Designing a minibinder against an archaeal pyruvate formate-lyase activating enzyme

The surface this binder covers is made mostly of loops, with a few helical residues, and it mixes arginines with tyrosines and aliphatic side chains. It belongs to our target, a pyruvate formate-lyase activating enzyme from Archaea.

Target sequence: MYHIVDWRLYRPDAVLVWRDEEVRRRLSWYYLVMENRAPAKYHIAARLEAPSDYIYMEDERLWRVHEELGKAFDDEWSRQRQRPDTSVISAAIPKASFLDVKVELSRRMLRRCLLCERRCGIDRSKTRGACLLNDTPRVASWFHHLGEEAPLVPSGTVFFTGCNFRCVYCQNWDISQRPDNGVEVSSRQLALIQIKLRSEGARNINWVGGEPTPNIPFIIESMRILAEKRINVPQLWNSNMYLTHEGLSLMLHVIDIWLPDFKYGNDSCALRYSIAPRYVEVVARNLLMLCRRGEDIIIRHLVLPGHVECCTKPVLKWIAENCPRALVNIMDQYHPDYLVPRYRRYADINRLVSELEMEEAYRYADKLGLVWRPVS

Starting binder, 68 residues: MTKQYTAKLEDEFLTVYDEDGKMIHRLPFKPDDAEEILQTMFVHLAEGNDYEVERKDNVAIVTVKEEK

In silico complex, binder last:
């Protein structure tokens, strides 16, 4: 409670941003959940009954059950957006629910992991994949983050270690590239962290780190615990979005607000700076799914020096053409960290972004009619 | 001291092995992307240290020269 009062003094814009009509319209679901006027998605998913024999189904059949329950979820979510009803939070949880199906499917994926488009296909109980993680989540820290976009402050942030990208400029490289700098946690501990953050005034739970995607099974399982305890808090997905269709489908019905990165406008840059093959195809596919579903989205684009024409403009144009309802954070805080100053290979981004580059990005966003100022 | 890694480009995958032969990375790729992926992977394996690469066919042996 003490920290709630303090954040309003440091981030008065986090209060005032909700007077902006575009912000209220574009983040309307998140706002209702944040204010305890609507149930977070995981409450809806926890109350959709699944076949009692789901645990015995083969993967193909269980994925079809997931698809059918996803359609039922979408119908209820549509009704909730029109007429919010928090009584769902108190409703009885069936013995087998949509959330249980998600936990089972995601746990099976730990044995042959296809959560992200690295598509390692490994048994994470036996080896680490491209994300540098086994079958146990690791947390570096968790706290009320005051540095996020204004609608998200104070953000109840959970920093996982490990990442499926190899960003040479990563400002969190000491956790993203070094997973052992985190402490192993259980799904129960993740639930307790969320409860504490929310009770102390967090407006959301912000899944970030390195990258949250490798930890999908444990994140969903923690939400099942929250549903049982009737705790209501918006779930925020802060991710590079390099998910498979399967990985994304697991999260669609439990994430209330999305904070995706759209880093690169072409695959050459994605390969050079992050080792991310098929980057534009994968990230654009996943963002398009979110946009067509009417999800609440703030897209982050970090402007890289010398890359306004090849990355920033193509990314902004794609957003304007395909996801015009998204809010866009056009970020000016690039710093040449990690490997960038260590190798001549990256000399082209071994500087800060110039004022001229940022002004060009902003003018281009304005030309396109993008809404960026409230979150940039 | 030195650490040695082996990178192989086979069956549209880049696979990296440590000195003990344990696989530590496996990444899909397109043939046209291979050189860019290898060069960036070498940098990540070296983590700011000097390194040397011996390449033959589809295999690269990376020797990282760690400073104490």

Every structure and outcome here comes from computation, and none from a laboratory measurement.

In the starting model, the binder's first helix lies across target L271, R272 and I275 and runs on toward L339 and Y343. The loop after that helix meets target R178, R342 and Y343, while the binder's third strand passes target R118 and R166. We build each mutant on the baseline, meaning the best design so far, and compare the two.

1. Take Q to A at position 39, in the binder's first helix, where the glutamine only grazes target R345. For predicted binding, is this mutant an upgrade or a downgrade? Prediction: Neither; a sideways move. Alanine grazes R345 too, which suggests that the glutamine's amide adds little to the interface. The starting design remains the baseline.

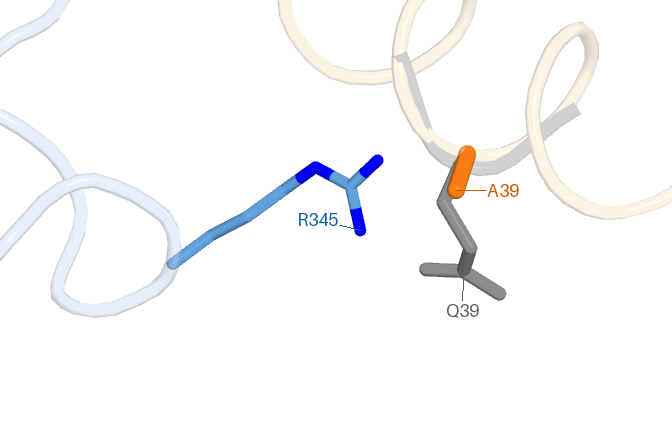
Q to A at position 39 beside target R345, with the old side chain gray, the new one orange and target residues blue. Dashes in these pictures mark polar contacts in a single prediction; a bond that most other predictions lack is treated as absent in the text.

2. Binder G48, in the loop after the helix, hydrogen-bonds through its backbone to target R342 and Y343. How is G to Q at position 48 expected to change binding? Prediction: It erodes binding severely. The model no longer places the binder with confidence, so there are no new contacts to read. Glycine allows backbone angles that other residues find costly, and this loop may need them. We keep G48.

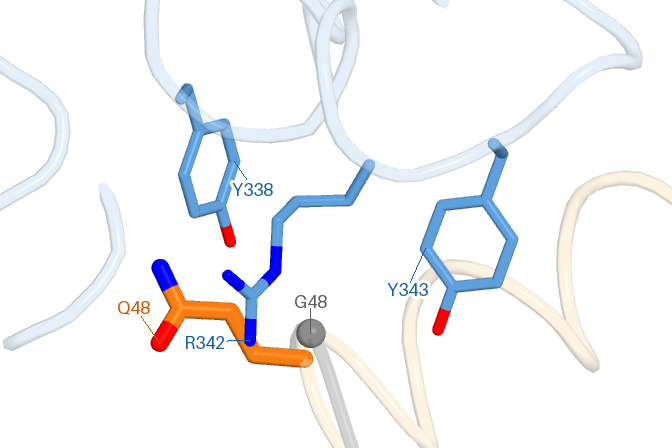
G to Q at position 48, with target Y338, R342 and Y343.

3. Now put valine in place of that glycine, whose backbone bonds to target R342 and Y343. Weaker or stronger in the model: the binder with G to V at position 48? Prediction: Much weaker. Again no reliable bound arrangement emerges. A flexible polar side chain and a branched nonpolar one fare alike, so the likely problem is having a side chain here at all. Glycine stays.

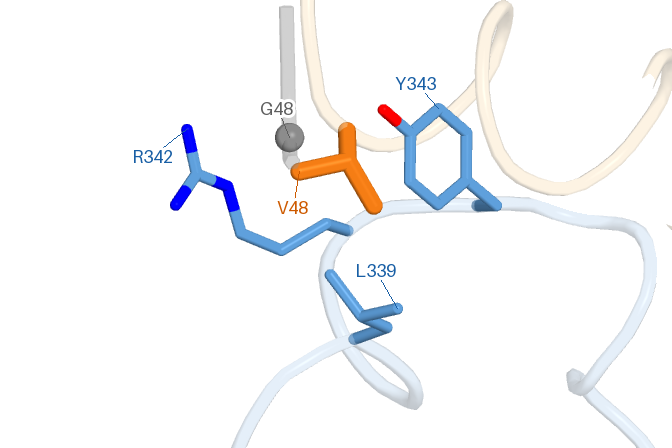
G to V at position 48, laid onto the earlier design's pose, with target L339, R342 and Y343.

4. On the helix, binder E36 rests against target L271 and R272 and forms salt bridges with R272 and R345. Is E to R at position 36 an upgrade or a downgrade for computed binding? Prediction: A large downgrade. The mutant's placement on the target becomes uncertain. The edit probably turns attraction to those arginines into repulsion, and we leave it behind.

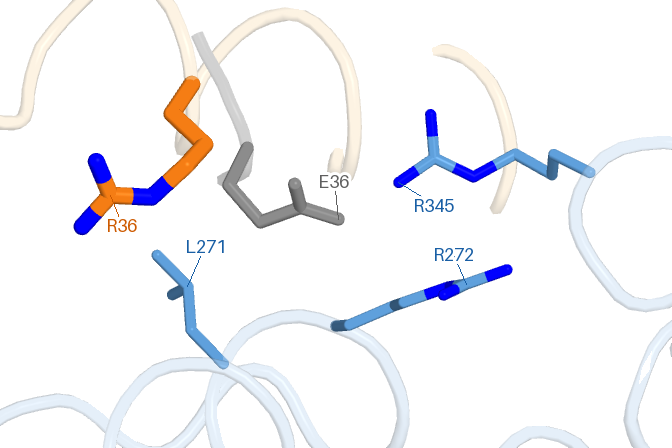
E to R at position 36, with target L271, R272 and R345.

5. Move to the third strand, where binder H25 hydrogen-bonds to target R166. What does H to D at position 25 do to modelled binding? Prediction: It boosts binding greatly. The aspartate forms salt bridges with target R118 and R166. Nearby, binder M23 settles against target I122 and G129, and binder R26 gains a hydrogen bond to the backbone of target C120, although binder I37 loses touch with target I275. A carboxylate suits neighboring arginines, and it plausibly draws this edge of the binder closer. This mutant becomes the baseline.

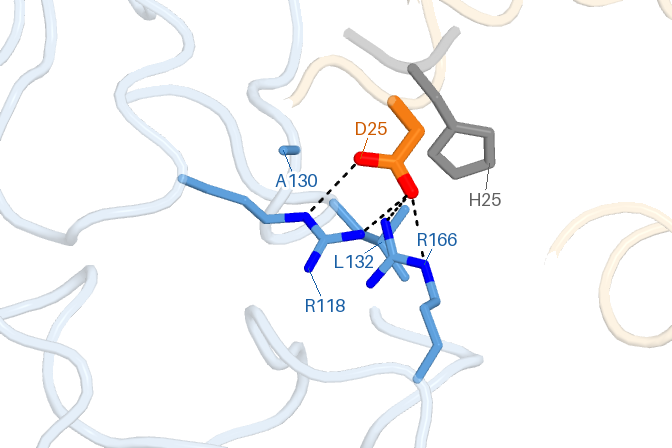
H to D at position 25, with target R118, A130, L132 and R166.

6. Binder D33, early in the helix, leans on target L271. With D to V at position 33, should we expect weaker or stronger binding? Prediction: Weaker. Valine still meets L271, and binder L27 picks up target I275. However, binder D25 loses its salt bridge to target R118, and binder M23 and H44 part from target G129 and Y338, respectively. Aspartate suits the start of a helix better than valine does, so the edit may shift how the binder sits. We keep D33.

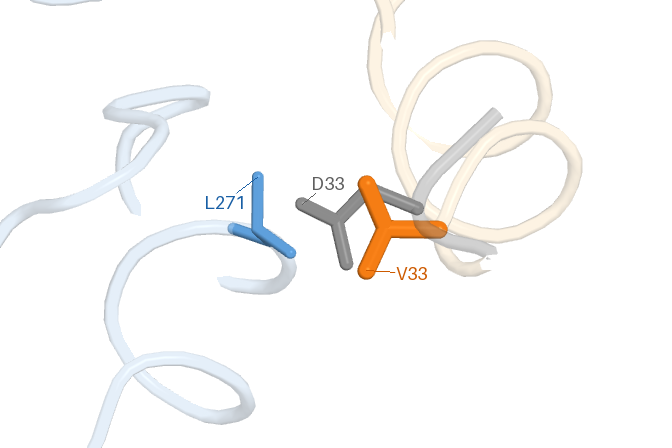
D to V at position 33, with target L271.

7. In the loop, binder E47 makes a salt bridge with target R178 and a hydrogen bond to target Y338. For predicted binding, is E to K at position 47 an upgrade or a downgrade? Prediction: A steep downgrade. Lysine brings a positive charge close to R178. Binder L27 gains target I275, but binder M23 lets go of target I122 and G129, and binder R26 loses its bond to target C120. Replacing a salt bridge with repulsion is the likely cause. The baseline holds.

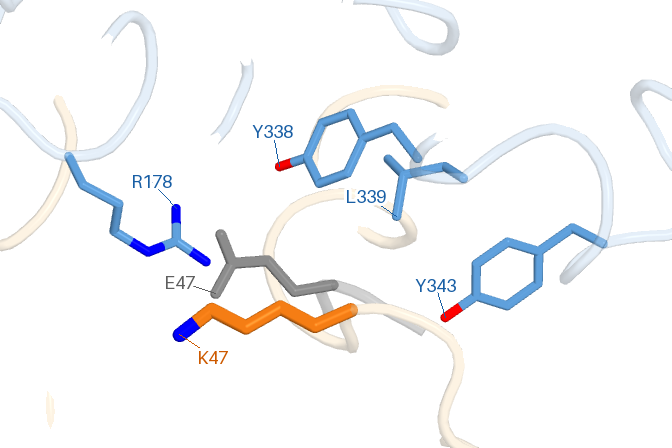
E to K at position 47, with target R178, Y338, L339 and Y343.

8. Return to binder E36, which touches target L271 and pairs with R272 and R345. How does E to G at position 36 change computed binding? Prediction: It erodes binding. Glycine keeps no lasting contact with the target. Binder H44 also leaves target V168, while the backbone of binder E47 gains a hydrogen bond to target R342. Both arginine and glycine fall short here, which points to the value of the acid, though glycine may also loosen the helix. E36 stays.

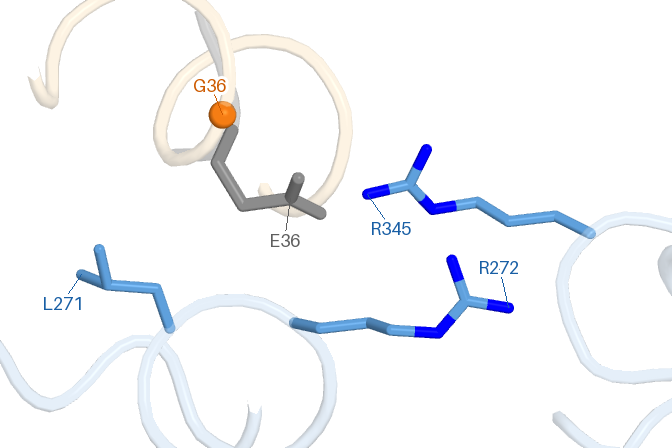
E to G at position 36, with target L271, R272 and R345.

9. Consider an uncharged replacement for binder E47, the partner of target R178 and Y338. Weaker or stronger in the model: the binder with E to M at position 47? Prediction: Much weaker. Methionine lies against target W173 and Y338, but the salt bridge and hydrogen bond are gone. Since a neutral residue suffers as lysine does, losing the glutamate's polar contacts seems costly even without repulsion. We retain E47.

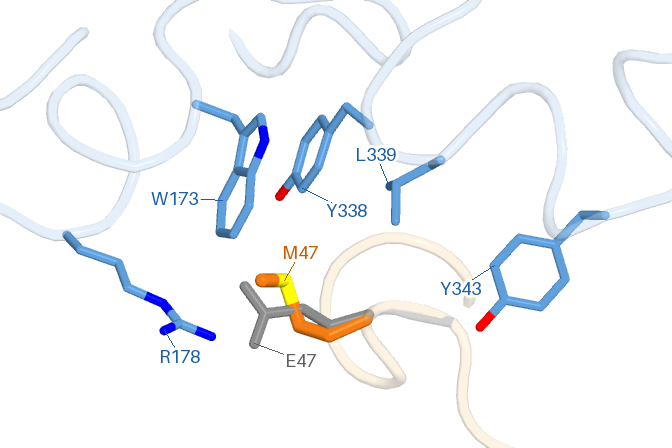
E to M at position 47, with target W173, R178, Y338, L339 and Y343.

10. On the third strand, binder R26 touches target C120 and hydrogen-bonds to its backbone. Is R to F at position 26 an upgrade or a downgrade for expected binding? Prediction: A large downgrade. The ring still touches C120, but the hydrogen bond disappears, as do the contacts of binder M23 with target I122 and G129 and of binder H44 with target Y338. That bond may pin the strand to the target's loop, which would make an arginine useful even on an arginine-rich surface. R26 stays.

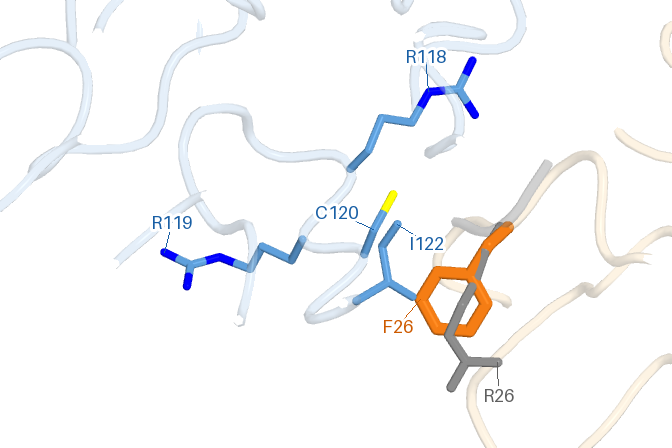
R to F at position 26, with target R118, R119, C120 and I122.

11. In the baseline helix, binder I37 sits against target L271. Briefly, how does I to L at position 37 alter predicted binding? Prediction: It erodes binding. Leucine only brushes target L271 and I275. Binder H44 gains target I275 but loses Y338, and binder M23 loses target G129. The two side chains are equal in size, so the position of the branch probably matters for the fit. We keep isoleucine.

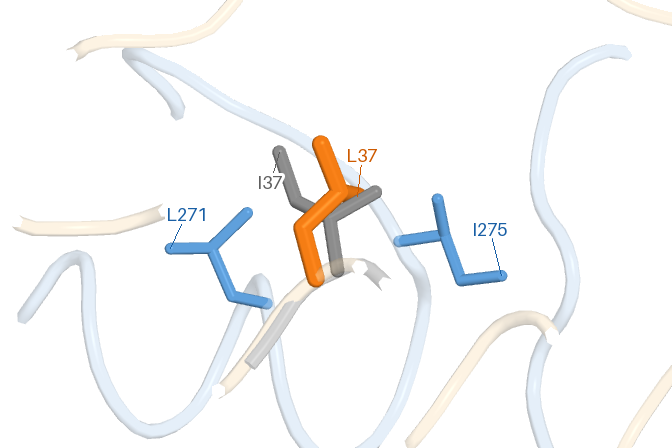
I to L at position 37, with target L271 and I275.

12. Suppose binder I37, beside target L271, becomes aromatic. Is modelled binding weaker or stronger with I to W at position 37? Prediction: Much weaker. Tryptophan reaches both L271 and I275 on the target, and binder T40 gains contact with target R272, so the contacts alone do not explain the drop. Taken with leucine, the result suggests a preference for isoleucine's particular shape. The baseline is unchanged.

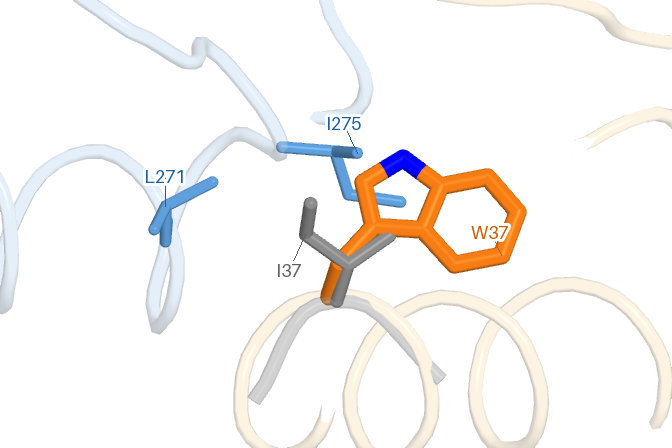
I to W at position 37, with target L271 and I275.

13. Binder Q39 still only skims target R345 from the helix. For computed binding, is Q to W at position 39 an upgrade or a downgrade? Prediction: A large downgrade. Tryptophan skims R345 as well, and the contacts offer no explanation. Alanine is tolerated in the starting design, so bulk may be the trouble. We keep Q39.

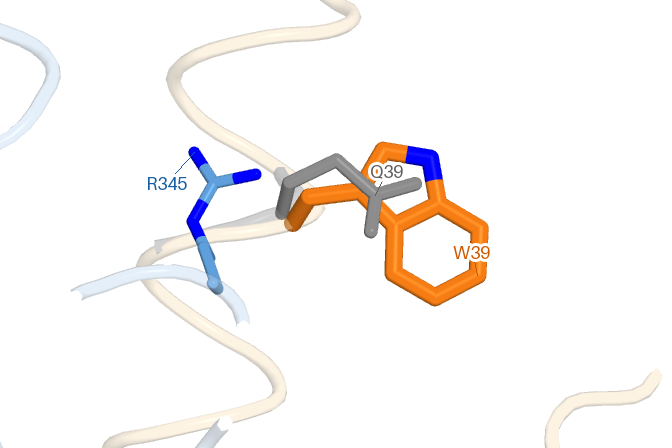
Q to W at position 39, with target R345.

14. Stay with that glutamine and its glancing contact with target R345. How is Q to Y at position 39 expected to affect binding? Prediction: It erodes binding, though less than tryptophan does. The contact with R345 remains marginal and again explains little. Alanine, tyrosine and tryptophan together fit the idea that large rings are unwelcome here, and the larger one more so. Glutamine stays.

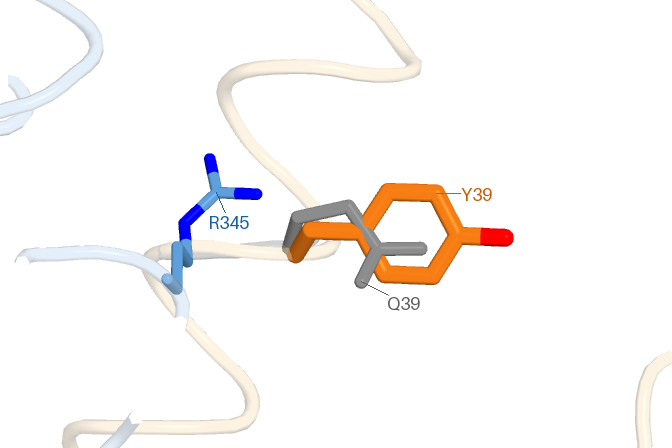
Q to Y at position 39, with target R345.

15. Binder A34 lies in the helix and has no persistent contact with the target. Weaker or stronger in the model: the binder with A to L at position 34? Prediction: Stronger. Leucine has no persistent target contact either, and binder H44 loses target V168, so the contacts do not account for the gain. Perhaps the larger side chain improves the binder's own packing and steadies the helix. This mutant, which also carries D25, becomes the baseline.

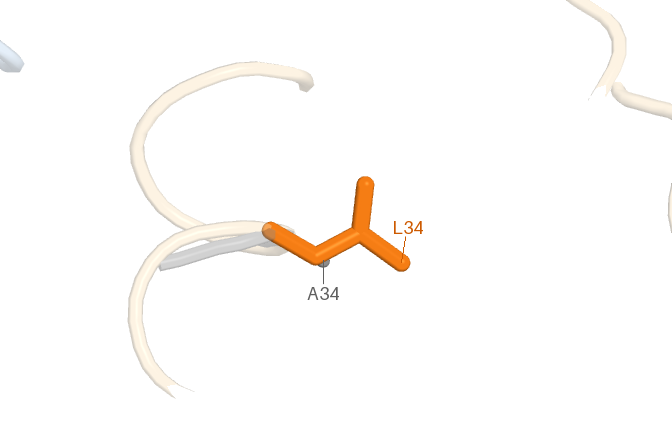
A to L at position 34, with no target residue near enough to be drawn.

16. Further along the helix, binder M41 rests on target I275. What does M to F at position 41 do to predicted binding? Prediction: It erodes binding. Phenylalanine also rests on I275, but binder T40 loses its hydrogen bond to target Y346. A rigid ring may nudge the helix where flexible methionine can adapt. We keep M41.

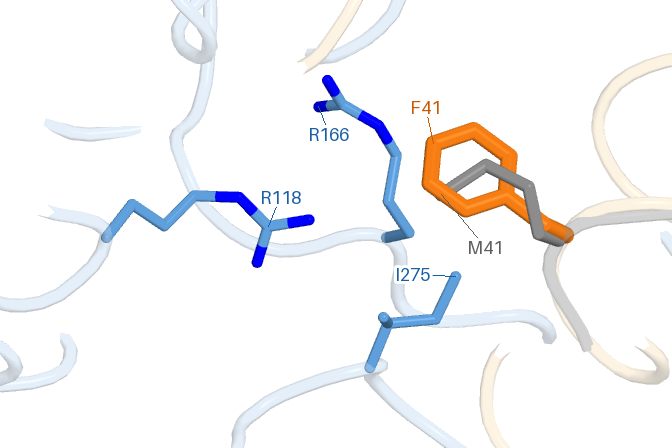
M to F at position 41, with target R118, R166 and I275.

The best design overall carries H to D at position 25 and A to L at position 34. Its interface is modelled with confidence, and it is predicted to bind far better than the starting design.

Final binder: MTKQYTAKLEDEFLTVYDEDGKMIDRLPFKPDDLEEILQTMFVHLAEGNDYEVERKDNVAIVTVKEEK

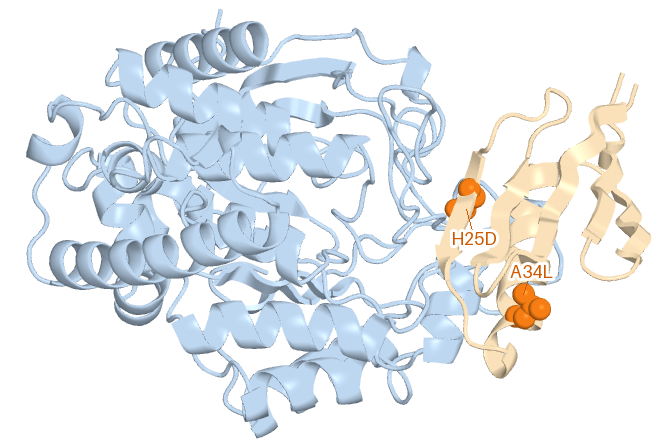
The whole final complex, with the target pale blue, the binder pale orange and the side chains that differ from the start, D25 and L34, as orange spheres.

So what does this target want from a binder? The predictions favor acids placed against its arginines: binder D25 with target R118 and R166, binder E36 with target R272 and R345, and binder E47 with target R178. They also favor arginine at binder position 26, bonded to the backbone of target C120, and glycine at position 48, where the loop's backbone meets target Y343.

Over the target's L271 and I275, they favor nonpolar side chains of particular shapes, isoleucine at binder position 37 and methionine at 41, with leucine at 34 apparently helping indirectly. Binder M23, L27, T40, V43, H44 and Y51 also line the modelled interface, but no mutant tests them.

The predictions argue against removing or reversing the charges at binder positions 36 and 47, adding a side chain at 48, or using valine at 33 or leucine at 37. They also disfavor the aromatic rings tried at 26, 37, 39 and 41, even where a ring touches more of the target.